The site poses a mixed chemical problem: greasy side chains and charged ones share one patch of helices and loops, so a binder has to bury nonpolar surface while still answering the charges. The target is a phosphomannomutase from Bacillota, possibly one domain of it. Its site offers F37, M40, A66, A70, M73 and L74 as nonpolar surface, the aromatic Y33 beside P34 in a loop, and the charged R43, E67 and D71.

The target sequence is: MQYRDTGRNSKCTPESWNKARKELIDAIVCMGYPEEFGEMIARNLRSEKMMRRMTAYLFSAKPRTAEEIADEMLALMSDRERWIAKKESEQANARYNEFLNGRSEEESK

The binder is a nanobody, which reaches the target through three loops, CDR1 to CDR3. Its residues are numbered sequentially along the chain, not by an antibody scheme.

The starting design is: QVQLVESGGGLVRPGGSLRLSCAASGSDLFPLGMGWYRQAPGKQRELVARISFDGNTDYADSVKGRFTISRDNAKNAVYLQMNSLKPEDTAVYYCNARVLLNRREQYWGQGTQVTVSS

Structure prediction before any mutation:
Amino acid sequence: MQYRDTGRNSKCTPESWNKARKELIDAIVCMGYPEEFGEMIARNLRSEKMMRRMTAYLFSAKPRTAEEIADEMLALMSDRERWIAKKESEQANARYNEFLNGRSEEESK
Amino acid sequence: QVQLVESGGGLVRPGGSLRLSCAASGSDLFPLGMGWYRQAPGKQRELVARISFDGNTDYADSVKGRFTISRDNAKNAVYLQMNSLKPEDTAVYYCNARVLLNRREQYWGQGTQVTVSS
Repeated sequence: MQYRDTGRNSKCTPESWNKARKELIDAIVCMGYPEEFGEMIARNLRSEKMMRRMTAYLFSAKPRTAEEIADEMLALMSDRERWIAKKESEQANARYNEFLNGRSEEESK
Repeated sequence: QVQLVESGGGLVRPGGSLRLSCAASGSDLFPLGMGWYRQAPGKQRELVARISFDGNTDYADSVKGRFTISRDNAKNAVYLQMNSLKPEDTAVYYCNARVLLNRREQYWGQGTQVTVSS
């Protein structure tokens, strides 16, 4: 069994990730969709966190169509991309602020 | 790669029938919906009928009651039964598939000619 990288600093274990994947696929199949659909959704979401969010959505919203399921998968993928971009922007801003603080310290001397 | 293979077009007399078939092939895809569009000479391509994976259908008003769309999800195939054909139904009929990969994509067949003439 190989680890799956669910993010840059993921702490997932192989057992926890496999359980989340299986639960998601089982939920899709239980709703009457092919296992291959569940497998595709799990591949696209990748991370344990996103798969658990998707499974929670399926149980709470009880979507009636494959289109609704696809919409939520794509929304979760979009949220992941926005979060990554936000963290990169925060890192860039922190570096710029460190530069400004260094200039301020130098000027006060 | 997704490929759509159409068949079943031809020449028929008014009042006749034809059955169009289309199968989608490819890996790592989920066909959310499939359908048929048509394009007559000098006109824009228009929806004829579509069916979702869940079996929900939508028909152009001009074909309602005469055409029936169905799909076989196991084969990723869609069928259009065309009854009571009229000269106005003469067009190239295109299979369309809306698929899910890592995003929504659409694919089109090469088209099959349907001619309704005396």

Every structure and ranking here is computed, not measured, and whether any of these designs really binds is unknown.

How does the first candidate rank if the starting design takes D28E and G33Y in CDR1 with D54G and N56S in CDR2?

Prediction: it ranks far lower, so the starting design remains the working design. Before the change, the binder's D28 forms a salt bridge with target R43, and D54 hydrogen-bonds to Y33 and to the backbone of A66. The model gives no reliable pose afterwards. Glycine has no side chain to replace D54's bonds, which probably hurts, but four substitutions arrive together and none can be singled out.

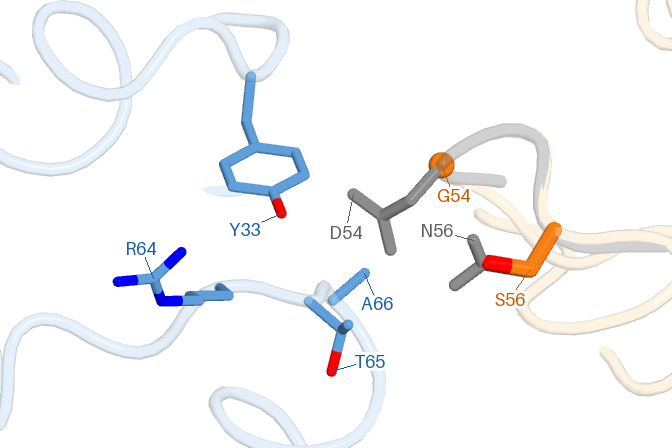
D54G and N56S laid onto the earlier design's pose, near target Y33, R64, T65 and A66; old side chains are gray, new ones orange and target residues blue. Only one of the repeated predictions is pictured each time, with dashes for its possible hydrogen bonds; a bond that most other predictions lack is treated as absent in the text.

What does F53V do in CDR2, where the phenylalanine rests against target Y33 and P34?

Prediction: it weakens binding, and F53 stays. Valine still touches both residues, but the D28 salt bridge with R43 disappears and F30 loses P34 and A66, despite a few new contacts elsewhere. A likely reason is that valine is smaller and lacks an aromatic ring to set against Y33.

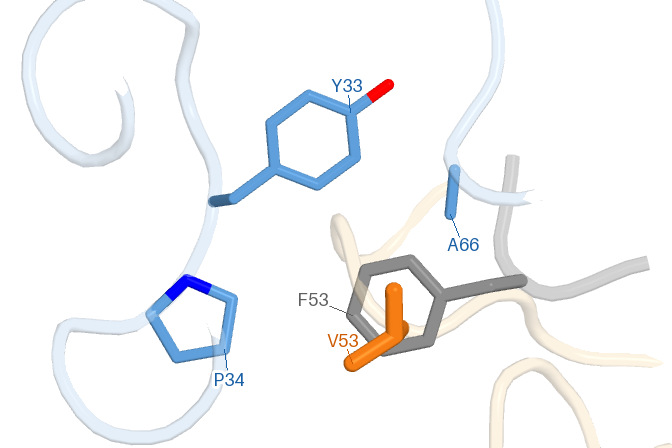
F53V beside target Y33, P34 and A66.

Can histidine stand in for arginine in CDR3, through R104H?

Prediction: binding is greatly weakened, and R104 is kept. The arginine side chain makes salt bridges with target E67 and D71, hydrogen-bonds to the backbone of E67 and lies against L74. H104 keeps only a marginal touch on L74. Histidine is shorter and often uncharged, so it plausibly answers the two acids poorly; new nonpolar contacts elsewhere do not make up the difference.

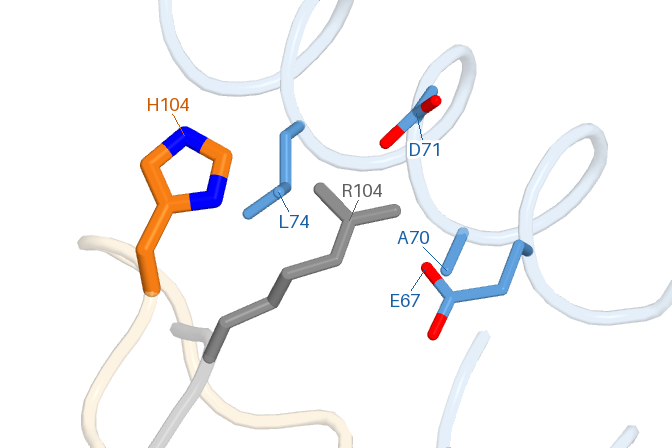
R104H beside target E67, A70, D71 and L74.

How does a candidate with L29V and F30P in CDR1, D54Q in CDR2 and L100I in CDR3 compare?

Prediction: it ranks far lower, and none of the four is carried forward. F30 had covered P34, F37, M40 and A66, while L100 had covered M40, A70, M73 and L74. No trustworthy pose emerges to show what replaces them. D54Q also removes a negative charge, but the joint result cannot say which substitution matters most.

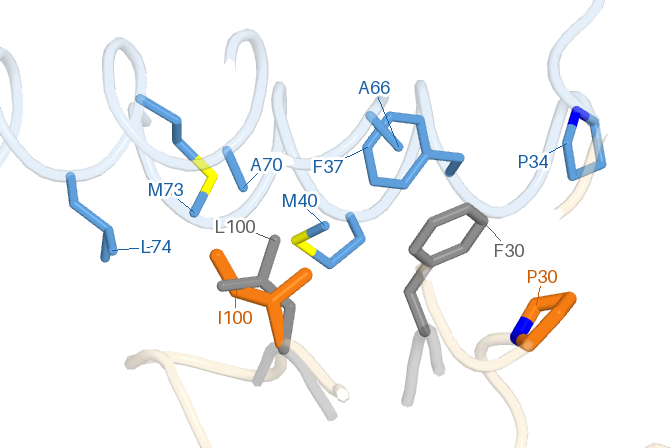
L100I and F30P near target P34, F37, M40, A66, A70, M73 and L74.

What follows from R98Y alone, at the CDR3 position where arginine forms a salt bridge with target E67?

Prediction: binding is strongly impaired, so R98 remains. Tyrosine carries no positive charge to pair with E67, which may contribute. The model places the new complex without confidence, however, so the size of the drop is not fully explained.

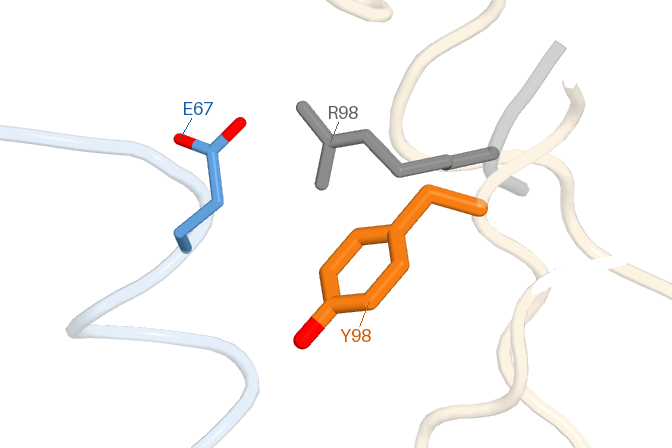
R98Y beside target E67.

If L100I is made by itself, does the rearranged side chain serve as well as leucine?

Prediction: it ranks far lower, and L100 stays in the working design. Isoleucine keeps M40 and L74 but loses A70 and M73. Elsewhere, F30 gives up P34 and A66, and R104 loses its hydrogen bond to the backbone of E67. Both residues are nonpolar and equal in size, so the inference is that the shape of the side chain matters here.

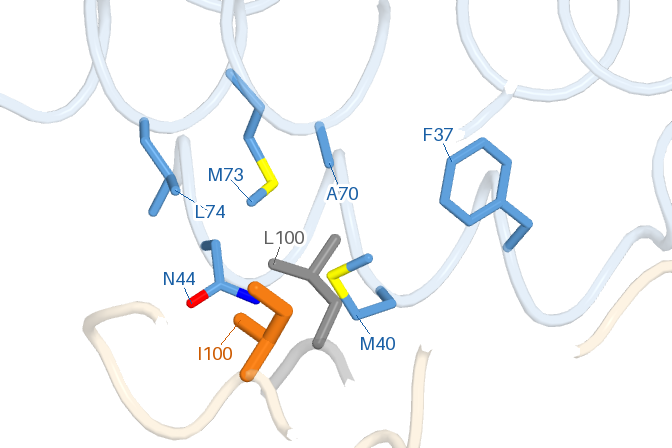
L100I near target F37, M40, N44, A70, M73 and L74.

What is the combined effect of D28S in CDR1, F53Y and N56Y in CDR2, and R98K in CDR3?

Prediction: the candidate ranks level with the working design, which is left unchanged. S28 loses the salt bridge with R43, as expected of an uncharged side chain. Against that, Y53 touches Y33, P34 and A66, Y56 gains a firmer contact with T65, and K98 preserves the salt bridge with E67. Gains and losses may offset one another, though their separate sizes are hidden.

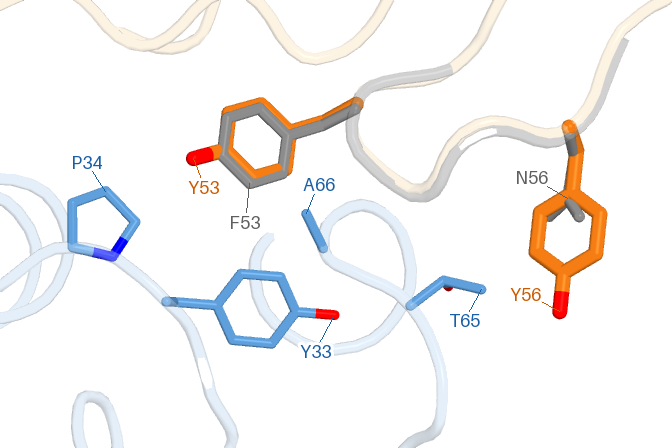
F53Y and N56Y near target Y33, P34, T65 and A66.

And F53Y on its own?

Prediction: it improves binding, and Y53 enters the working design. The new side chain keeps Y33 and takes up A66, while the contact with P34 drops out. Tyrosine retains the aromatic ring and adds a polar hydroxyl, which may suit this loop edge, although the contacts alone do not prove why it helps.

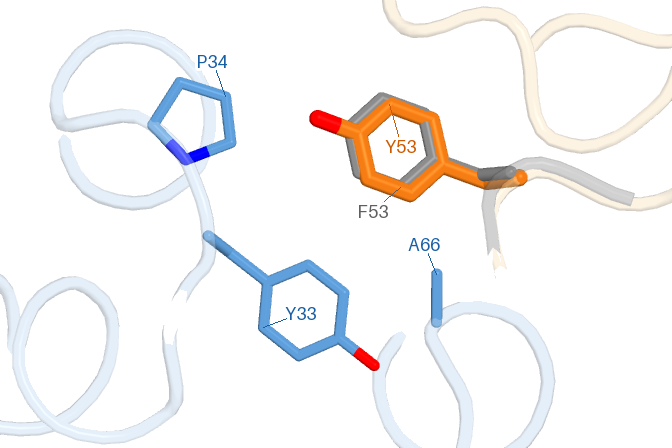
F53Y beside target Y33, P34 and A66.

How does the working design respond to D28E, L29W and F30I in CDR1 together with R98K in CDR3?

Prediction: it responds badly, ranking far lower, and all four are dropped. E28 still bridges to R43, so that charge pair is not what fails. I30 keeps F37 and M40 but loses P34 and A66; K98 loses E67, and R104 loses its salt bridge with the same residue. Weaker pairing with E67 probably contributes, without isolating any one substitution.

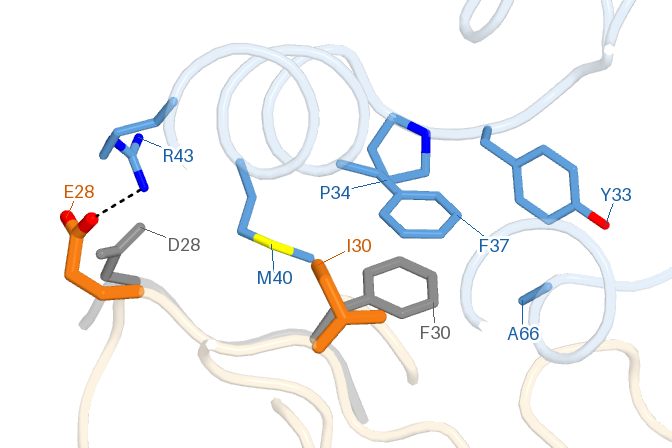
F30I and D28E near target Y33, P34, F37, M40, R43 and A66.

What becomes of the ranking with L32V in CDR1, D54W in CDR2, and R98S and N102R in CDR3?

Prediction: binding is weakened severely, and the working design stands. L32 had rested on A66, E67 and A70, D54 had bonded to Y33 and the A66 backbone, and R98 had paired with E67. Tryptophan and serine bring no charge to replace the ones removed, a plausible part of the loss. With no dependable pose, the shares stay unknown.

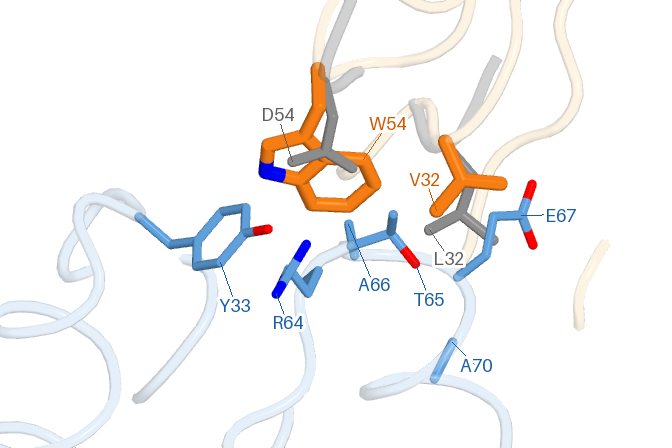
D54W and L32V laid onto the earlier design's pose, near target Y33, R64, T65, A66, E67 and A70.

Does R104K, which trades one positively charged side chain for another, change the outcome?

Prediction: hardly at all; it ranks about even, and R104 is retained. K104 keeps the salt bridges with E67 and D71 and the contact with L74, losing only the hydrogen bond to the backbone of E67. The preserved positive charge likely accounts for the tolerance.

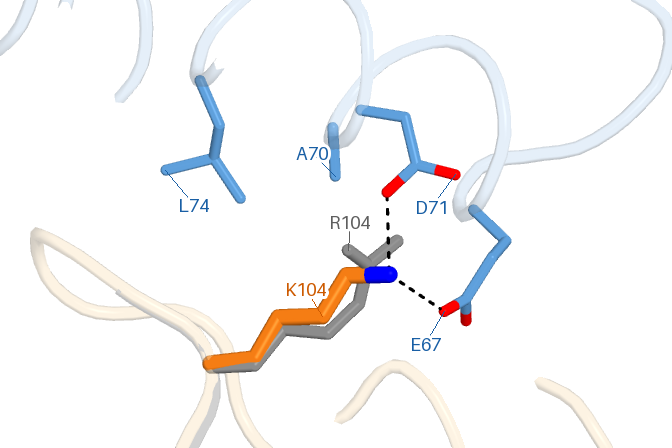
R104K beside target E67, A70, D71 and L74.

Where does the candidate with F30G and L32V in CDR1, Y53T in CDR2 and N102S in CDR3 land?

Prediction: much lower, leaving the working design as it is. F30, L32 and Y53 together had covered Y33, P34, F37, M40, A66, E67 and A70. All three replacements are smaller, so lost nonpolar cover is a reasonable inference, but the modelled pose is too uncertain to confirm it.

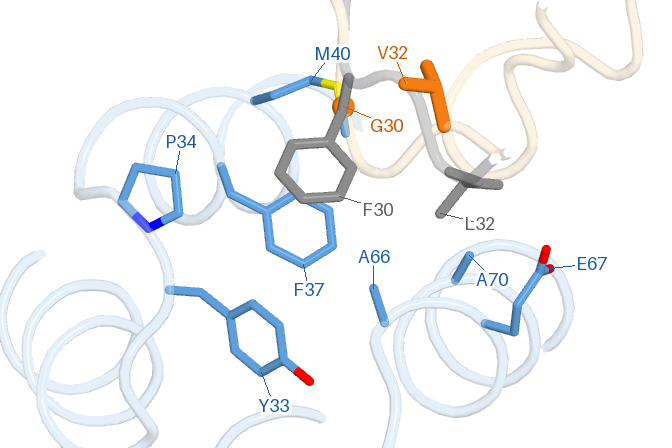
F30G and L32V laid onto the earlier design's pose, near target Y33, P34, F37, M40, A66, E67 and A70.

What if F30H, Y53F, L100V and R104I are introduced together?

Prediction: the candidate ranks far lower, and Y53 and its neighbors are kept. R104I removes the positive charge that faces E67 and D71, a likely handicap. L100V also shortens the side chain that reaches M40, A70, M73 and L74. No confident placement is available, so the blame remains shared.

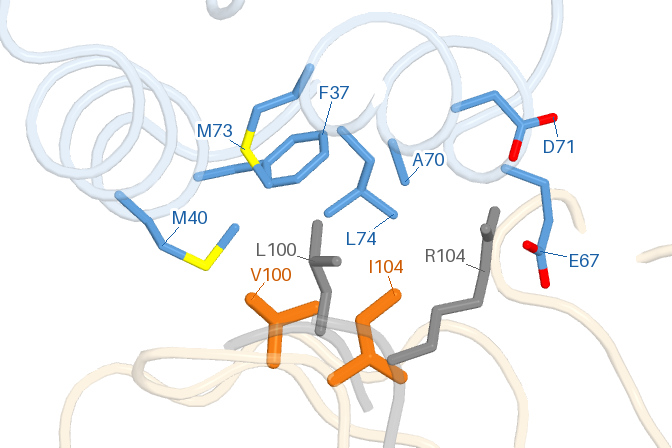
R104I and L100V laid onto the earlier design's pose, near target F37, M40, E67, A70, D71, M73 and L74.

Can L32H alone be accommodated in CDR1?

Prediction: no; it impairs binding heavily, and L32 stays. Leucine contacts A66, A70 and E67. Histidine is more polar, and probably a poorer partner for the two alanines, though the new pose is too unsure to show its contacts.

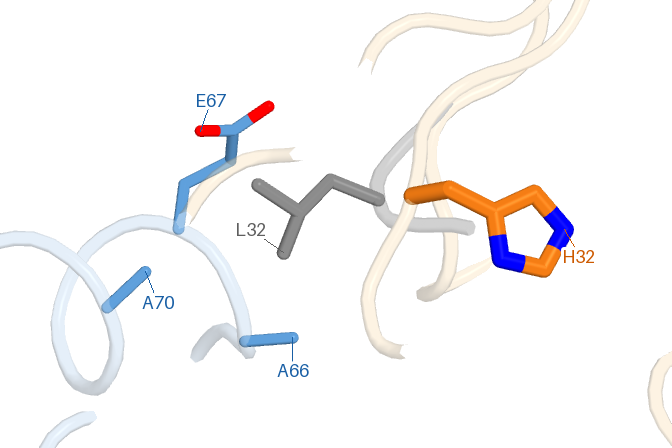
L32H laid onto the earlier design's pose, near target A66, E67 and A70.

How do L29F and F30Y in CDR1, D54Y in CDR2 and L100N in CDR3 fare as a set?

Prediction: binding is weakened by a wide margin, and the set is rejected. L100N puts a polar amide where leucine had met M40, A70, M73 and L74, and D54Y removes a charge from a position that hydrogen-bonds to Y33. Either could matter; the unreliable pose separates neither from the rest.

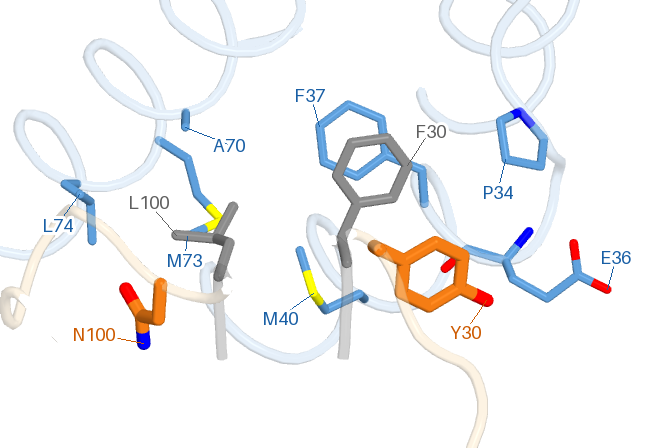
F30Y and L100N laid onto the earlier design's pose, near target P34, E36, F37, M40, A70, M73 and L74.

What does the set L29F in CDR1, D54E in CDR2, and R98L and R104K in CDR3 do?

Prediction: it strengthens binding, and all four join Y53 in the working design. E54 reproduces every contact of D54: the hydrogen bonds to Y33 and the A66 backbone, and the packing on Y33 and T65. K104 keeps its salt bridges with E67 and D71. L98 gives up the one with E67, and F30 loses A66, so the contacts do not reveal where the gain arises.

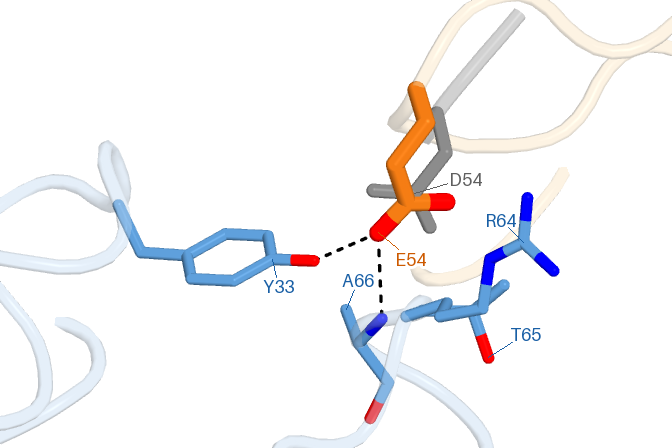
D54E near target Y33, R64, T65 and A66.

Is N56Q, a slightly longer amide in CDR2, felt at the interface?

Prediction: barely, since it ranks on a par with the working design, which keeps N56. Both side chains only graze T65. The similar chemistry and slight contact plausibly explain the indifference.

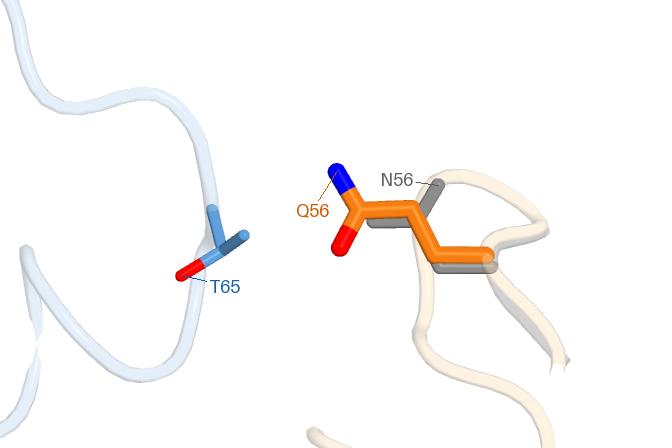
N56Q beside target T65.

How does the working design take F29N and L32V in CDR1, Y53I in CDR2 and R103L in CDR3?

Prediction: poorly; it ranks far lower, and nothing is adopted. Y53 had rested on Y33 and P34, and L32 on A66, E67 and A70. Isoleucine lacks tyrosine's aromatic ring, which may cost contact with Y33, but the model loses a confident pose and the four effects cannot be divided.

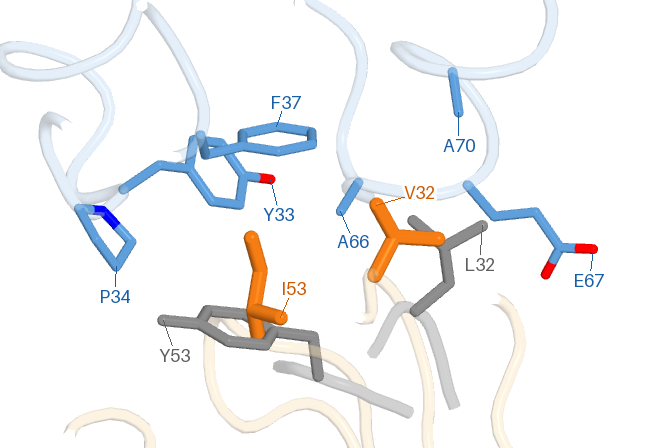
Y53I and L32V near target Y33, P34, F37, A66, E67 and A70.

What is the effect of F30V in CDR1, N56D in CDR2, and L101V and R103M in CDR3?

Prediction: binding is weakened, though less drastically than in many other sets, and the working design is unchanged. V30 keeps F37 and M40 but loses P34, consistent with its smaller size. V101 still makes its backbone hydrogen bond to N44, and Y53 gains A66. The loss at 30 is suggestive, not isolated.

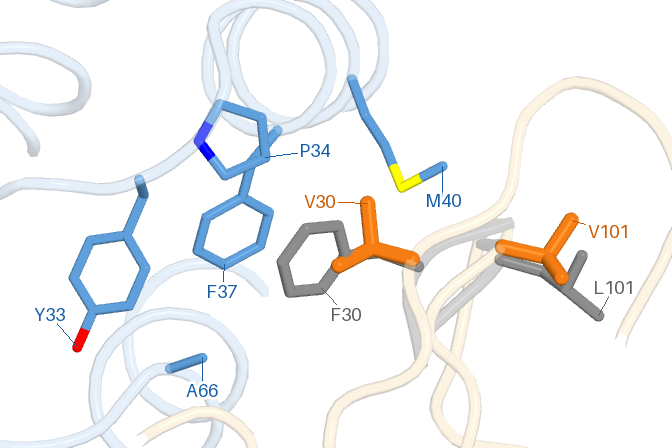
F30V and L101V near target Y33, P34, F37, M40 and A66.

Which design ranks best overall? It is the starting design carrying L29F, F53Y, D54E, R98L and R104K, and it is predicted to bind better than the start.

The best design is: QVQLVESGGGLVRPGGSLRLSCAASGSDFFPLGMGWYRQAPGKQRELVARISYEGNTDYADSVKGRFTISRDNAKNAVYLQMNSLKPEDTAVYYCNALVLLNRKEQYWGQGTQVTVSS

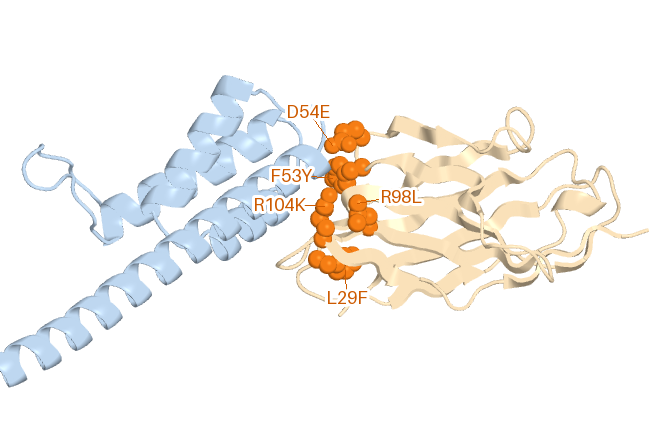
The whole final complex, with the target pale blue, the binder pale orange and the side chains that differ from the start as orange spheres.

What, then, does this target want from a binder? The predictions favor leucine at 100, against M40, A70, M73 and L74, and leucine at 32, against A66, E67 and A70; L100I and L32H each do great harm alone. Phenylalanine at 30 appears useful over P34, F37 and M40, but its replacements are only tried in sets. At 53 an aromatic side chain is favored beside Y33, with tyrosine ahead of phenylalanine and valine behind both.

Position 104 needs a long, positively charged side chain for E67 and D71: arginine and lysine rank alike, while histidine fails. An acid at 54 fits the bonds to Y33 and the A66 backbone; glycine, glutamine, tyrosine and tryptophan appear only in losing sets. Aspartate at 28 pairs with R43, though its separate value is untested. Position 98 is less clear, since leucine is accepted within an improved set but tyrosine alone is very harmful. Position 56 tolerates glutamine. The main things to avoid are polar or reshaped side chains at the leucine positions and loss of positive charge at 104.